The binder, a nanobody, covers a patch of helices and loops on a putative phosphoglycerate mutase from Ezakiella. The helices present a cluster of aromatic side chains, a nearby loop offers a hydrophobic ridge, and polar residues border both. All the structures and effects described here come from a computational model, so they are plausible predictions that no experiment has checked.

Target sequence: MIYIMRHGTTPYNKEGRLQGQRDIPLSEEGINQAKEAALRLKDIHFDEIYSSDLMRAHKTAEIIARFHDTGGVINDRRLREIGLGTWEGKTYDYLRNNEPDYVLFYNSPQLYKGDIPEKYSDVLKRLNDFFNELDHDKDILVVSHGFVIYHLLKDIHNYEPIVPIDNCEVIKYDFKNNTFERNFMR

Starting nanobody: EVQLVESGGGLVQPGGSLRLSCAASGFDLSDFNYIGWVRRAPGKGEELVARLNLDSGSTSYADSVKGRFTISADISKNTAYLQMNSLRVEDTAVYYCARWTERYGDPFNAHAYWGQGTLVTVSS

Computed backbone of the complex, before any changes:
Amino acid sequence: MIYIMRHGTTPYNKEGRLQGQRDIPLSEEGINQAKEAALRLKDIHFDEIYSSDLMRAHKTAEIIARFHDTGGVINDRRLREIGLGTWEGKTYDYLRNNEPDYVLFYNSPQLYKGDIPEKYSDVLKRLNDFFNELDHDKDILVVSHGFVIYHLLKDIHNYEPIVPIDNCEVIKYDFKNNTFERNFMR
Amino acid sequence: EVQLVESGGGLVQPGGSLRLSCAASGFDLSDFNYIGWVRRAPGKGEELVARLNLDSGSTSYADSVKGRFTISADISKNTAYLQMNSLRVEDTAVYYCARWTERYGDPFNAHAYWGQGTLVTVSS
Repeated sequence: MIYIMRHGTTPYNKEGRLQGQRDIPLSEEGINQAKEAALRLKDIHFDEIYSSDLMRAHKTAEIIARFHDTGGVINDRRLREIGLGTWEGKTYDYLRNNEPDYVLFYNSPQLYKGDIPEKYSDVLKRLNDFFNELDHDKDILVVSHGFVIYHLLKDIHNYEPIVPIDNCEVIKYDFKNNTFERNFMR
Repeated sequence: EVQLVESGGGLVQPGGSLRLSCAASGFDLSDFNYIGWVRRAPGKGEELVARLNLDSGSTSYADSVKGRFTISADISKNTAYLQMNSLRVEDTAVYYCARWTERYGDPFNAHAYWGQGTLVTVSS
């Protein structure tokens, strides 16, 4: 069984700033969210815990791993958020008002022709390659980022999240049957 | 603590009506600008059947329920509702209440939450 988790809140999330591959740390709120998630997950068995190597994801995964005997968190760069180039650090409001190509990218990233964000097809490929290489007979936690989780589910797995995915939310993924479960720990 | 508690589910005959309630506690509904009802039928994915924008009052419905279902909220009772009329066998599902916000301007900072669900069974 695969469990997919979005990292905890950061200062950039609270400010409405694009992060991409900038290495923004968890906020105090984000650390507390991860601690609460760790308590919810303490009775789920994990054979392995993977995360993006960005510190907000890695720290979230480390907090979870304190309740599990996995030998540590395994980093993988393929789990990173989409690279956003020169848009990183700018606010959502600034970009919406000043960058026409951002509006196209936000609404339809597959149609974006520019070179500021990481290529959408390359993002989907690196995520899909990561999940295909996992040992699907194991119970695995994967900690990653909002954009890449949403688009992996929507465009690779034909499962569009119609309620937004929250920070520290965990999605249960049955890889063999290609099925997803949200709200399984409520 | 934050909770959304759905109620009002049960067994009903085709053509009947039910009113689902979603009681919020630990937060005010008015602090979030969206409330919605999601259903999950056996062997099917999620469907957003109704959405209410609490700031504007605008509503949105899935084509499968349009004209039959009505979403509403009573802020003074911190409660949302789904009125379901002219029920059909295909409306059988677990119904979840969900809330989120778009006020932060970041589409990935929505503070989404949804409840445990209530079962609606439409059968002769």

Much of the starting interface comes from CDR3, the nanobody's third binding loop. Its Phe108 lies against target Gly146, Phe147 and Tyr150, Pro107 meets target Tyr106, and Asn109 hydrogen-bonds to the backbone of target Asn13. Binder Ala98, Trp100, Ala110 and Ala112 line the target's ridge at Val163 and Pro164, while the framework reaches target Tyr159, Ile162 and Asn183.

## Candidate 1: position 105

Gly105→Phe lowers predicted affinity relative to the starting design. The glycine only grazes target Tyr92 and Arg96, and the mutant cannot be placed reliably. A large ring may not fit here, or the loop may need glycine's backbone freedom.

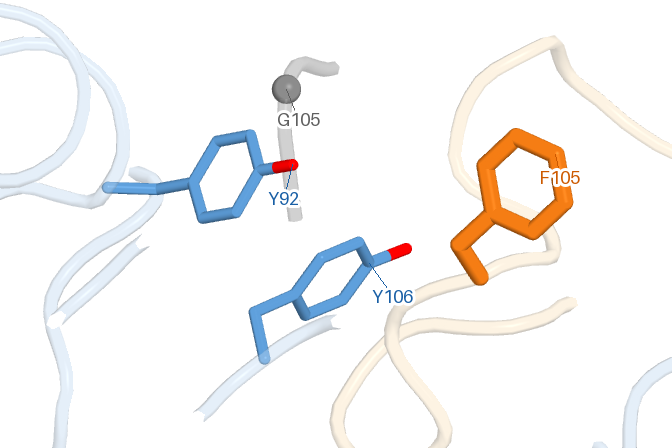
Gly105→Phe laid onto the earlier pose, with the old residue in gray, the new in orange, and target Tyr92 and Tyr106 in blue. Each close-up shows one of several predicted models, with close polar atoms joined by dashes; the discussion ignores those that don't recur across predictions.

## Candidate 2: positions 107 and 108

Pro107→Ala with Phe108→Tyr comes out behind the starting design in the prediction. The original pair rests on the target's aromatic cluster, whereas the new pair's contacts are uncertain. Alanine could loosen the loop, and tyrosine could push a hydroxyl into a nonpolar site, but the effects cannot be separated.

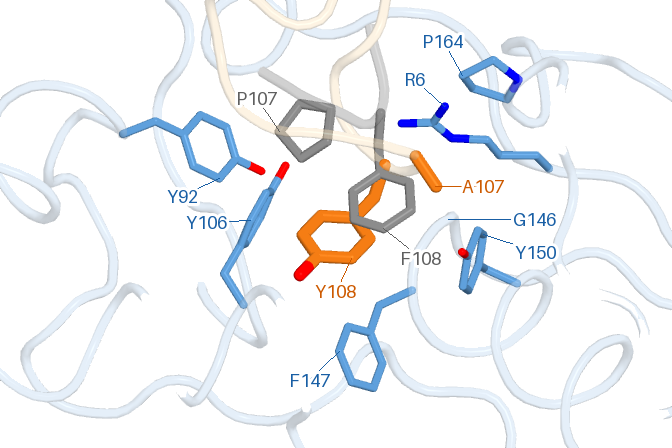
Pro107→Ala and Phe108→Tyr, with target residues including Tyr106, Phe147 and Tyr150.

## Candidate 3: positions 110 and 111

With Ala110→Phe and His111→Pro, computed binding goes down, so the starting design remains the current lead. Ala110 sits against target Pro164 and His111 brushes target Asp166; the mutant has no dependable pose. Crowding by the ring and a backbone constrained by proline are both possible causes.

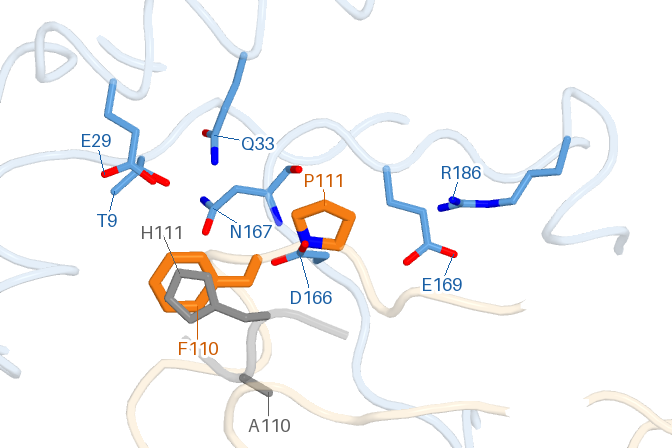
Ala110→Phe and His111→Pro laid onto the earlier pose, with target residues including Glu29, Asp166 and Asn167.

## Candidate 4: positions 111 and 112

His111→Arg together with Ala112→Thr improves the modelled interface, and this becomes the current lead. Where histidine only skimmed target Asp166, arginine forms a salt bridge with target Glu29. Ala112 simply leaned on target Pro164, but threonine hydrogen-bonds to that residue's backbone, touches target Val163, and bonds through its own backbone to Asp166.

With both a methyl and a hydroxyl, threonine seems well suited to a hydrophobic ridge with exposed backbone, although this pair alone cannot show which mutation matters. Elsewhere, binder Val38 gains contact with target Ile162, and binder Ala98 leaves Val163.

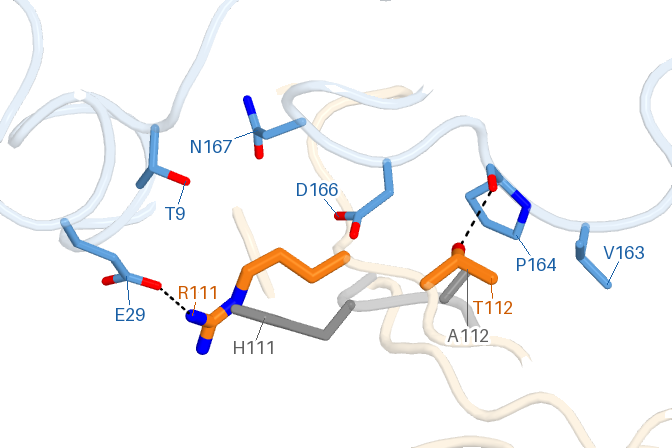
His111→Arg and Ala112→Thr, with target residues including Glu29, Val163, Pro164 and Asp166.

## Candidate 5: position 102

Glu102→Leu is expected to reduce affinity sharply compared with the current lead. This CDR3 glutamate has no persistent partner on the target, and the mutant's placement is unresolved, so the contacts do not explain the loss.

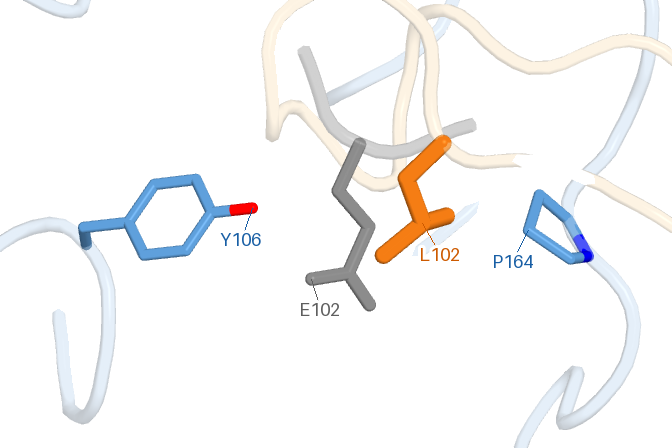
Glu102→Leu, with target Tyr106 and Pro164.

## Candidate 6: position 112

Predicted affinity is much lower with Thr112→Leu. Threonine fits along target Val163, Pro164 and Asp166, while leucine yields no trustworthy arrangement. It has no hydroxyl to offer the target backbone and is probably too bulky for so close an approach.

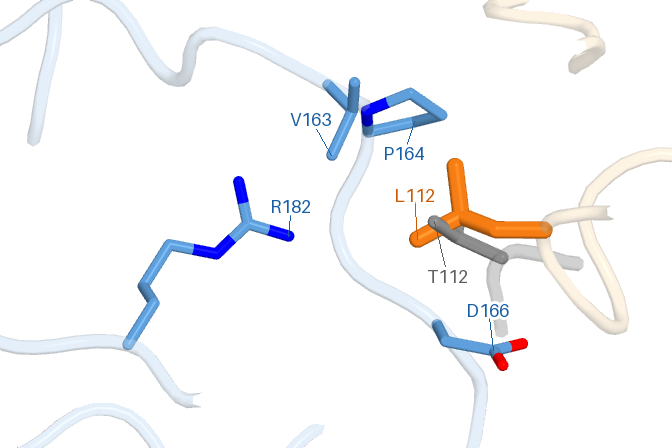
Thr112→Leu, with target Val163, Pro164, Asp166 and Arg182.

## Candidate 7: positions 107 and 110

Combining Pro107→Ile and Ala110→Tyr makes the modelled interface deteriorate badly. In the current lead, these compact residues meet target Tyr106 and Pro164 respectively, and their replacements cannot be located with confidence. As in candidate 3, an aromatic ring at binder position 110 may crowd the ridge, though losing the proline could also be responsible.

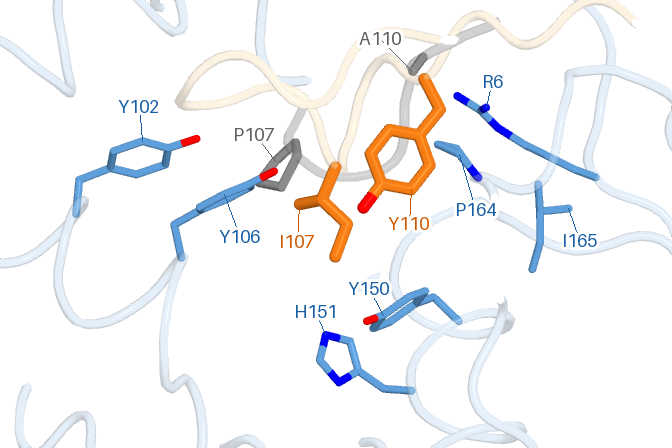
Pro107→Ile and Ala110→Tyr, with target residues including Tyr106, Tyr150 and Pro164.

## Candidate 8: position 108

Phe108→Asn comes out far behind in the prediction. Phenylalanine nestles against target Gly146, Phe147 and Tyr150, with its backbone hydrogen-bonded to target Arg6; with asparagine, the model finds no convincing pose. A small polar amide presumably cannot replace the ring's broad nonpolar contact with the aromatic cluster.

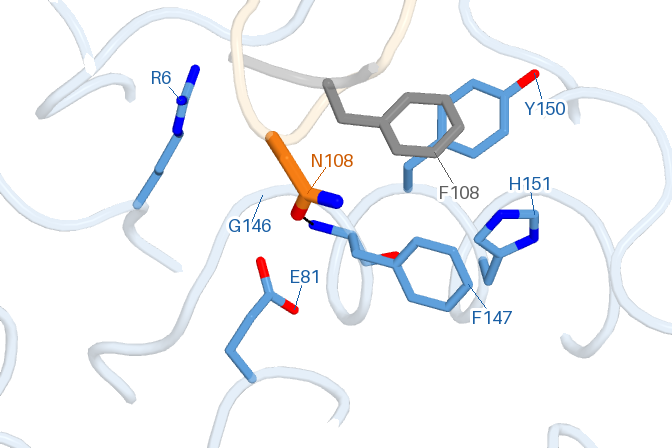
Phe108→Asn, with target residues including Arg6, Gly146, Phe147 and Tyr150.

## Candidate 9: position 105

Gly105→Phe, now in the design carrying Arg111 and Thr112, sends computed binding steeply down. The glycine's light touch on target Tyr92 again gives way to an uncertain pose. Losses in both backgrounds suggest that sparse contact here does not mean room for a ring.

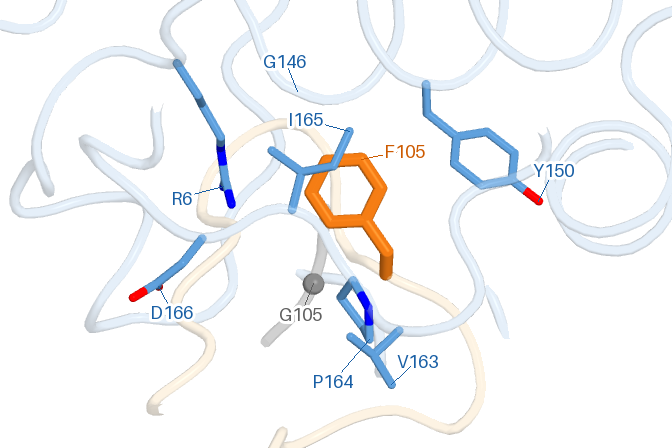
Gly105→Phe laid onto the earlier pose, with target residues including Arg6, Tyr150 and Pro164.

## Candidate 10: position 100

With Trp100→Met, predicted affinity is far lower. Tryptophan covers target Val163 and Pro164, and no reliable contacts can be assigned to methionine. Both are hydrophobic, so the ridge may need the breadth and rigidity of the indole ring, which could also support the shape of CDR3.

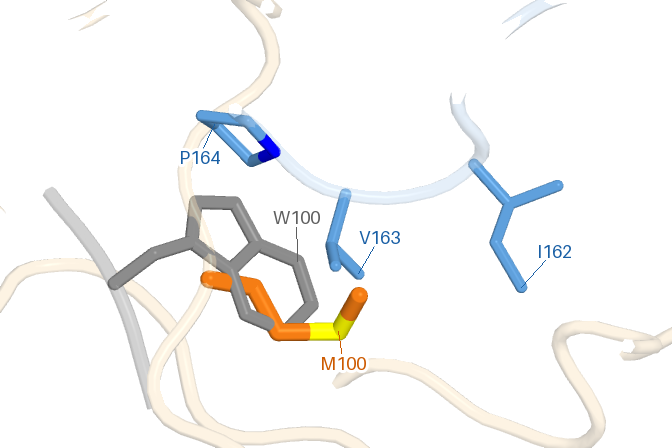
Trp100→Met laid onto the earlier pose, with target Ile162, Val163 and Pro164.

## Candidate 11: positions 108 and 109

Phe108→Leu plus Asn109→Ser is expected to reduce affinity greatly. The original residues engage the target's aromatic cluster and hydrogen-bond to its Asn13, whereas the mutant's binding mode is unclear. Leucine stays nonpolar and serine stays polar, but both are smaller, and either may fall short of its partner.

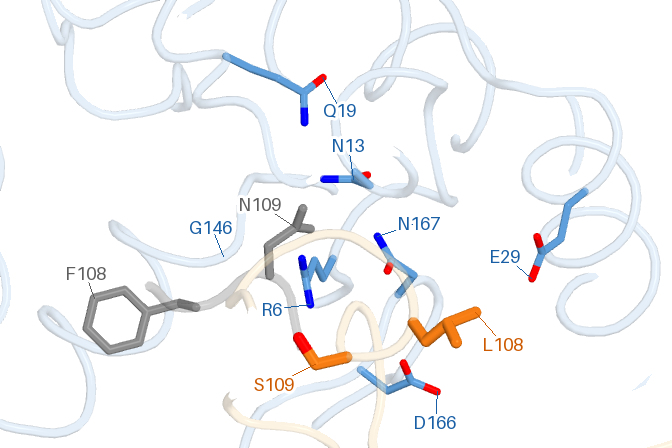
Phe108→Leu and Asn109→Ser laid onto the earlier pose, with target residues including Arg6, Asn13 and Gly146.

## Candidate 12: position 110

Ala110→Glu causes a large deterioration of the modelled interface. Alanine's methyl group rests on target Pro164, and the glutamate variant has no well-defined pose. A longer, charged side chain probably suits this nonpolar spot poorly, and target Asp166 may repel it.

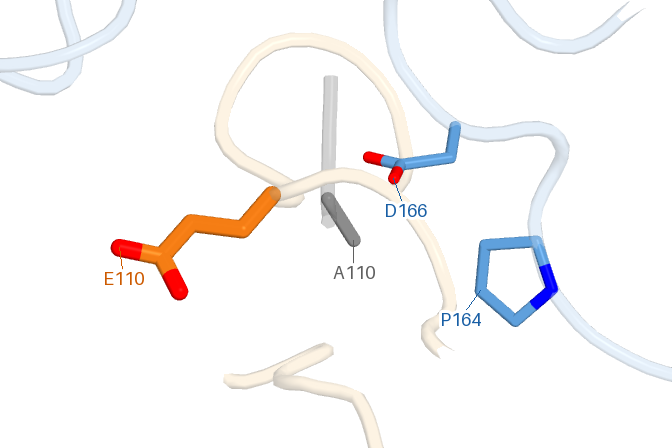
Ala110→Glu laid onto the earlier pose, with target Pro164 and Asp166.

## Candidate 13: position 33

Asn33→Asp comes out far ahead in the prediction and joins Arg111 and Thr112 in the current lead. Neither residue at this CDR1 position makes lasting contact with the target, so direct contacts do not explain the gain. Over in CDR3, however, Tyr104 now hydrogen-bonds to the backbone of target Lys14 and lies against target Glu15 and Gly16. The new charge may act indirectly, by influencing how CDR3 is held.

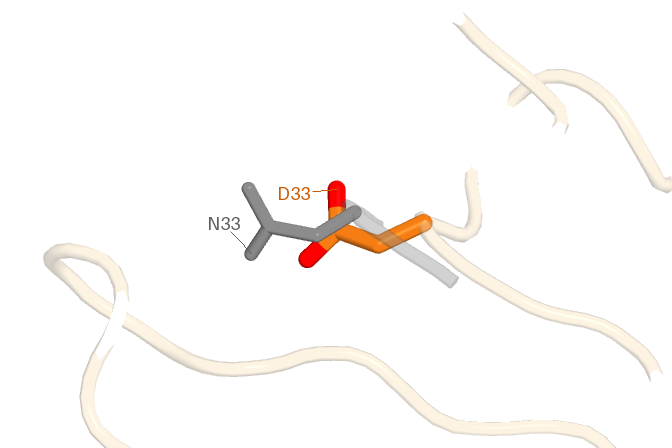
Asn33→Asp, with no target residue close enough to be drawn.

## Candidate 14: positions 104 and 111

With Tyr104→Gly and Arg111→Ser, computed binding goes up, and both mutations are carried forward. Tyrosine had engaged target Lys14, Glu15, Gly16, Tyr92 and Arg96, whereas glycine only skims Gly16, Tyr92 and Asp93. Arginine's salt bridges, by now to target Glu29 and Asp166, give way to serine's faint contact with Asp166.

The rest of the loop shifts too. Binder Pro107 gains contact with target Tyr92, and binder Arg103 hydrogen-bonds to target Asn167, although this brings it near the like charge of target Arg6. Binder Glu102, Asp106 and Phe108 lose interactions with target Pro164, Tyr92 and Gly146, respectively. These contacts do not readily explain the gain. Smaller residues may let the loop settle more comfortably, but neither mutation can be credited alone.

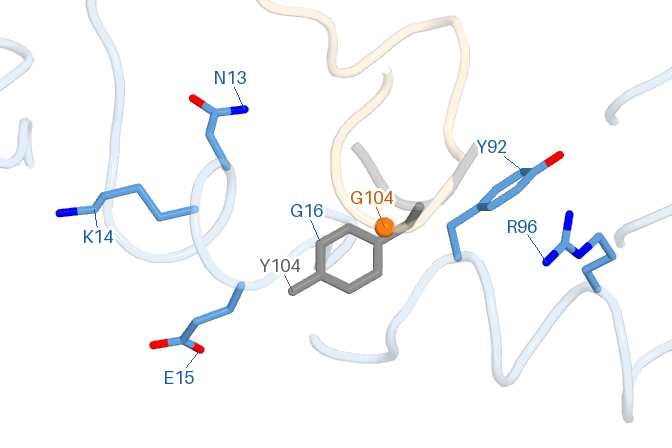
Tyr104→Gly, with target residues including Lys14, Gly16, Tyr92 and Arg96.

## Candidate 15: position 112

Thr112→Ala gives lower predicted affinity than the current lead. Alanine keeps the backbone hydrogen bond to target Asp166 but loses its packing there and the bond to the backbone of target Pro164. Binder Pro107 also parts from target Tyr92. This reversal isolates threonine's contribution and suggests that its hydroxyl helped in candidate 4.

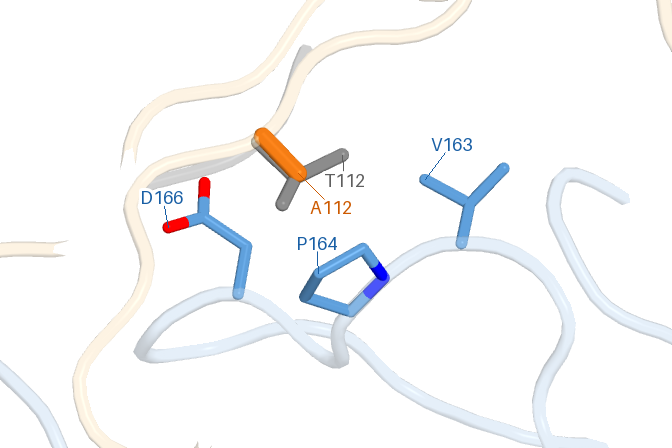
Thr112→Ala, with target Val163, Pro164 and Asp166.

## Candidate 16: positions 104 and 107

Gly104→Tyr with Pro107→Leu falls far behind in the prediction. The restored tyrosine touches target Tyr92 without recovering its bond to target Lys14. Proline had rested on target Tyr92 and Tyr106; leucine bonds through its backbone to Tyr106 and spreads over that residue and target Phe147 and Tyr150.

Meanwhile, binder Phe108 leaves Tyr150 and picks up target Asn13 and Leu18, and binder Arg103 loses target Asn167. Leucine may be displacing the phenylalanine from its site, though the tyrosine could share the blame.

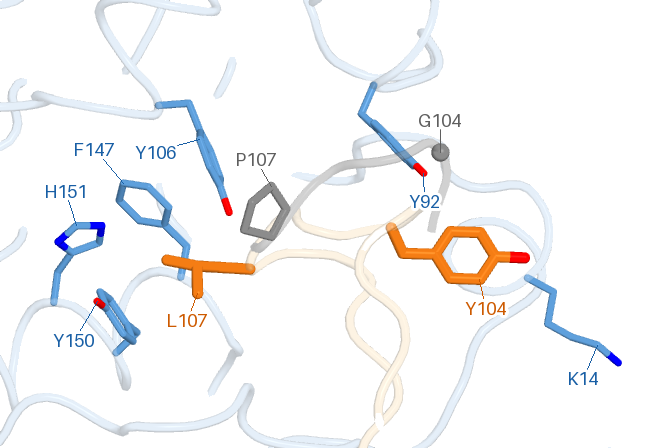
Gly104→Tyr and Pro107→Leu, with the old binder laid onto the new pose and target residues including Tyr92, Tyr106, Phe147 and Tyr150.

## What the target favors

The best design overall is candidate 14, which carries Asn33→Asp, Tyr104→Gly, His111→Ser and Ala112→Thr. Its predicted affinity is much higher than that of the starting design, and its interface is modelled with confidence.

Final nanobody: EVQLVESGGGLVQPGGSLRLSCAASGFDLSDFDYIGWVRRAPGKGEELVARLNLDSGSTSYADSVKGRFTISADISKNTAYLQMNSLRVEDTAVYYCARWTERGGDPFNASTYWGQGTLVTVSS

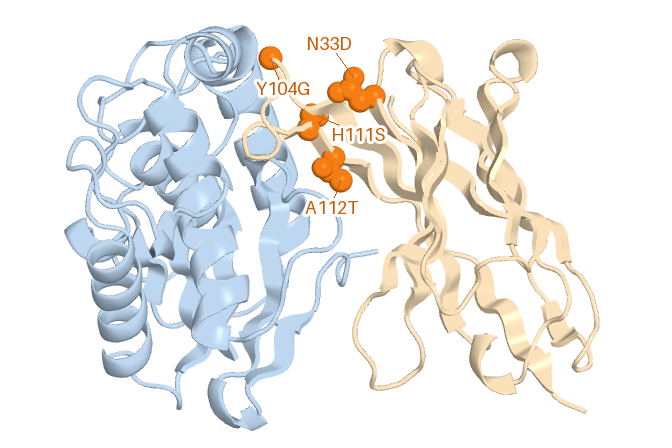
The final complex, with the target in pale blue, the binder in pale orange, and side chains that differ from the start as orange spheres.

The predictions favor a binder with Phe108 against the target's Tyr106, Phe147, Tyr150 and His151, and a compact Pro107 beside it. Along the target's ridge, they favor a broad Trp100, a small Ala110, and a Thr112 able to hydrogen-bond to the target backbone. Binder Asn109 supplies a polar partner for target Asn13. The framework, never mutated here, extends the modelled interface: its Val38, Glu46 and Leu48 meet target Ile162, Arg40 pairs with target Glu181, and Trp114 lies on target Val163, Arg182 and Asn183.

The predictions also favor aspartate at binder position 33, away from direct contact, and the small Gly104 and Ser111 as a pair, even at the cost of salt bridges. They disfavor phenylalanine at 105, leucine at 102 or 112, glutamate at 110, and trading the rings at 100 and 108 for methionine and asparagine, respectively. Aromatics at 110 and replacements for Pro107 also look unfavorable, although that evidence comes only from paired mutations.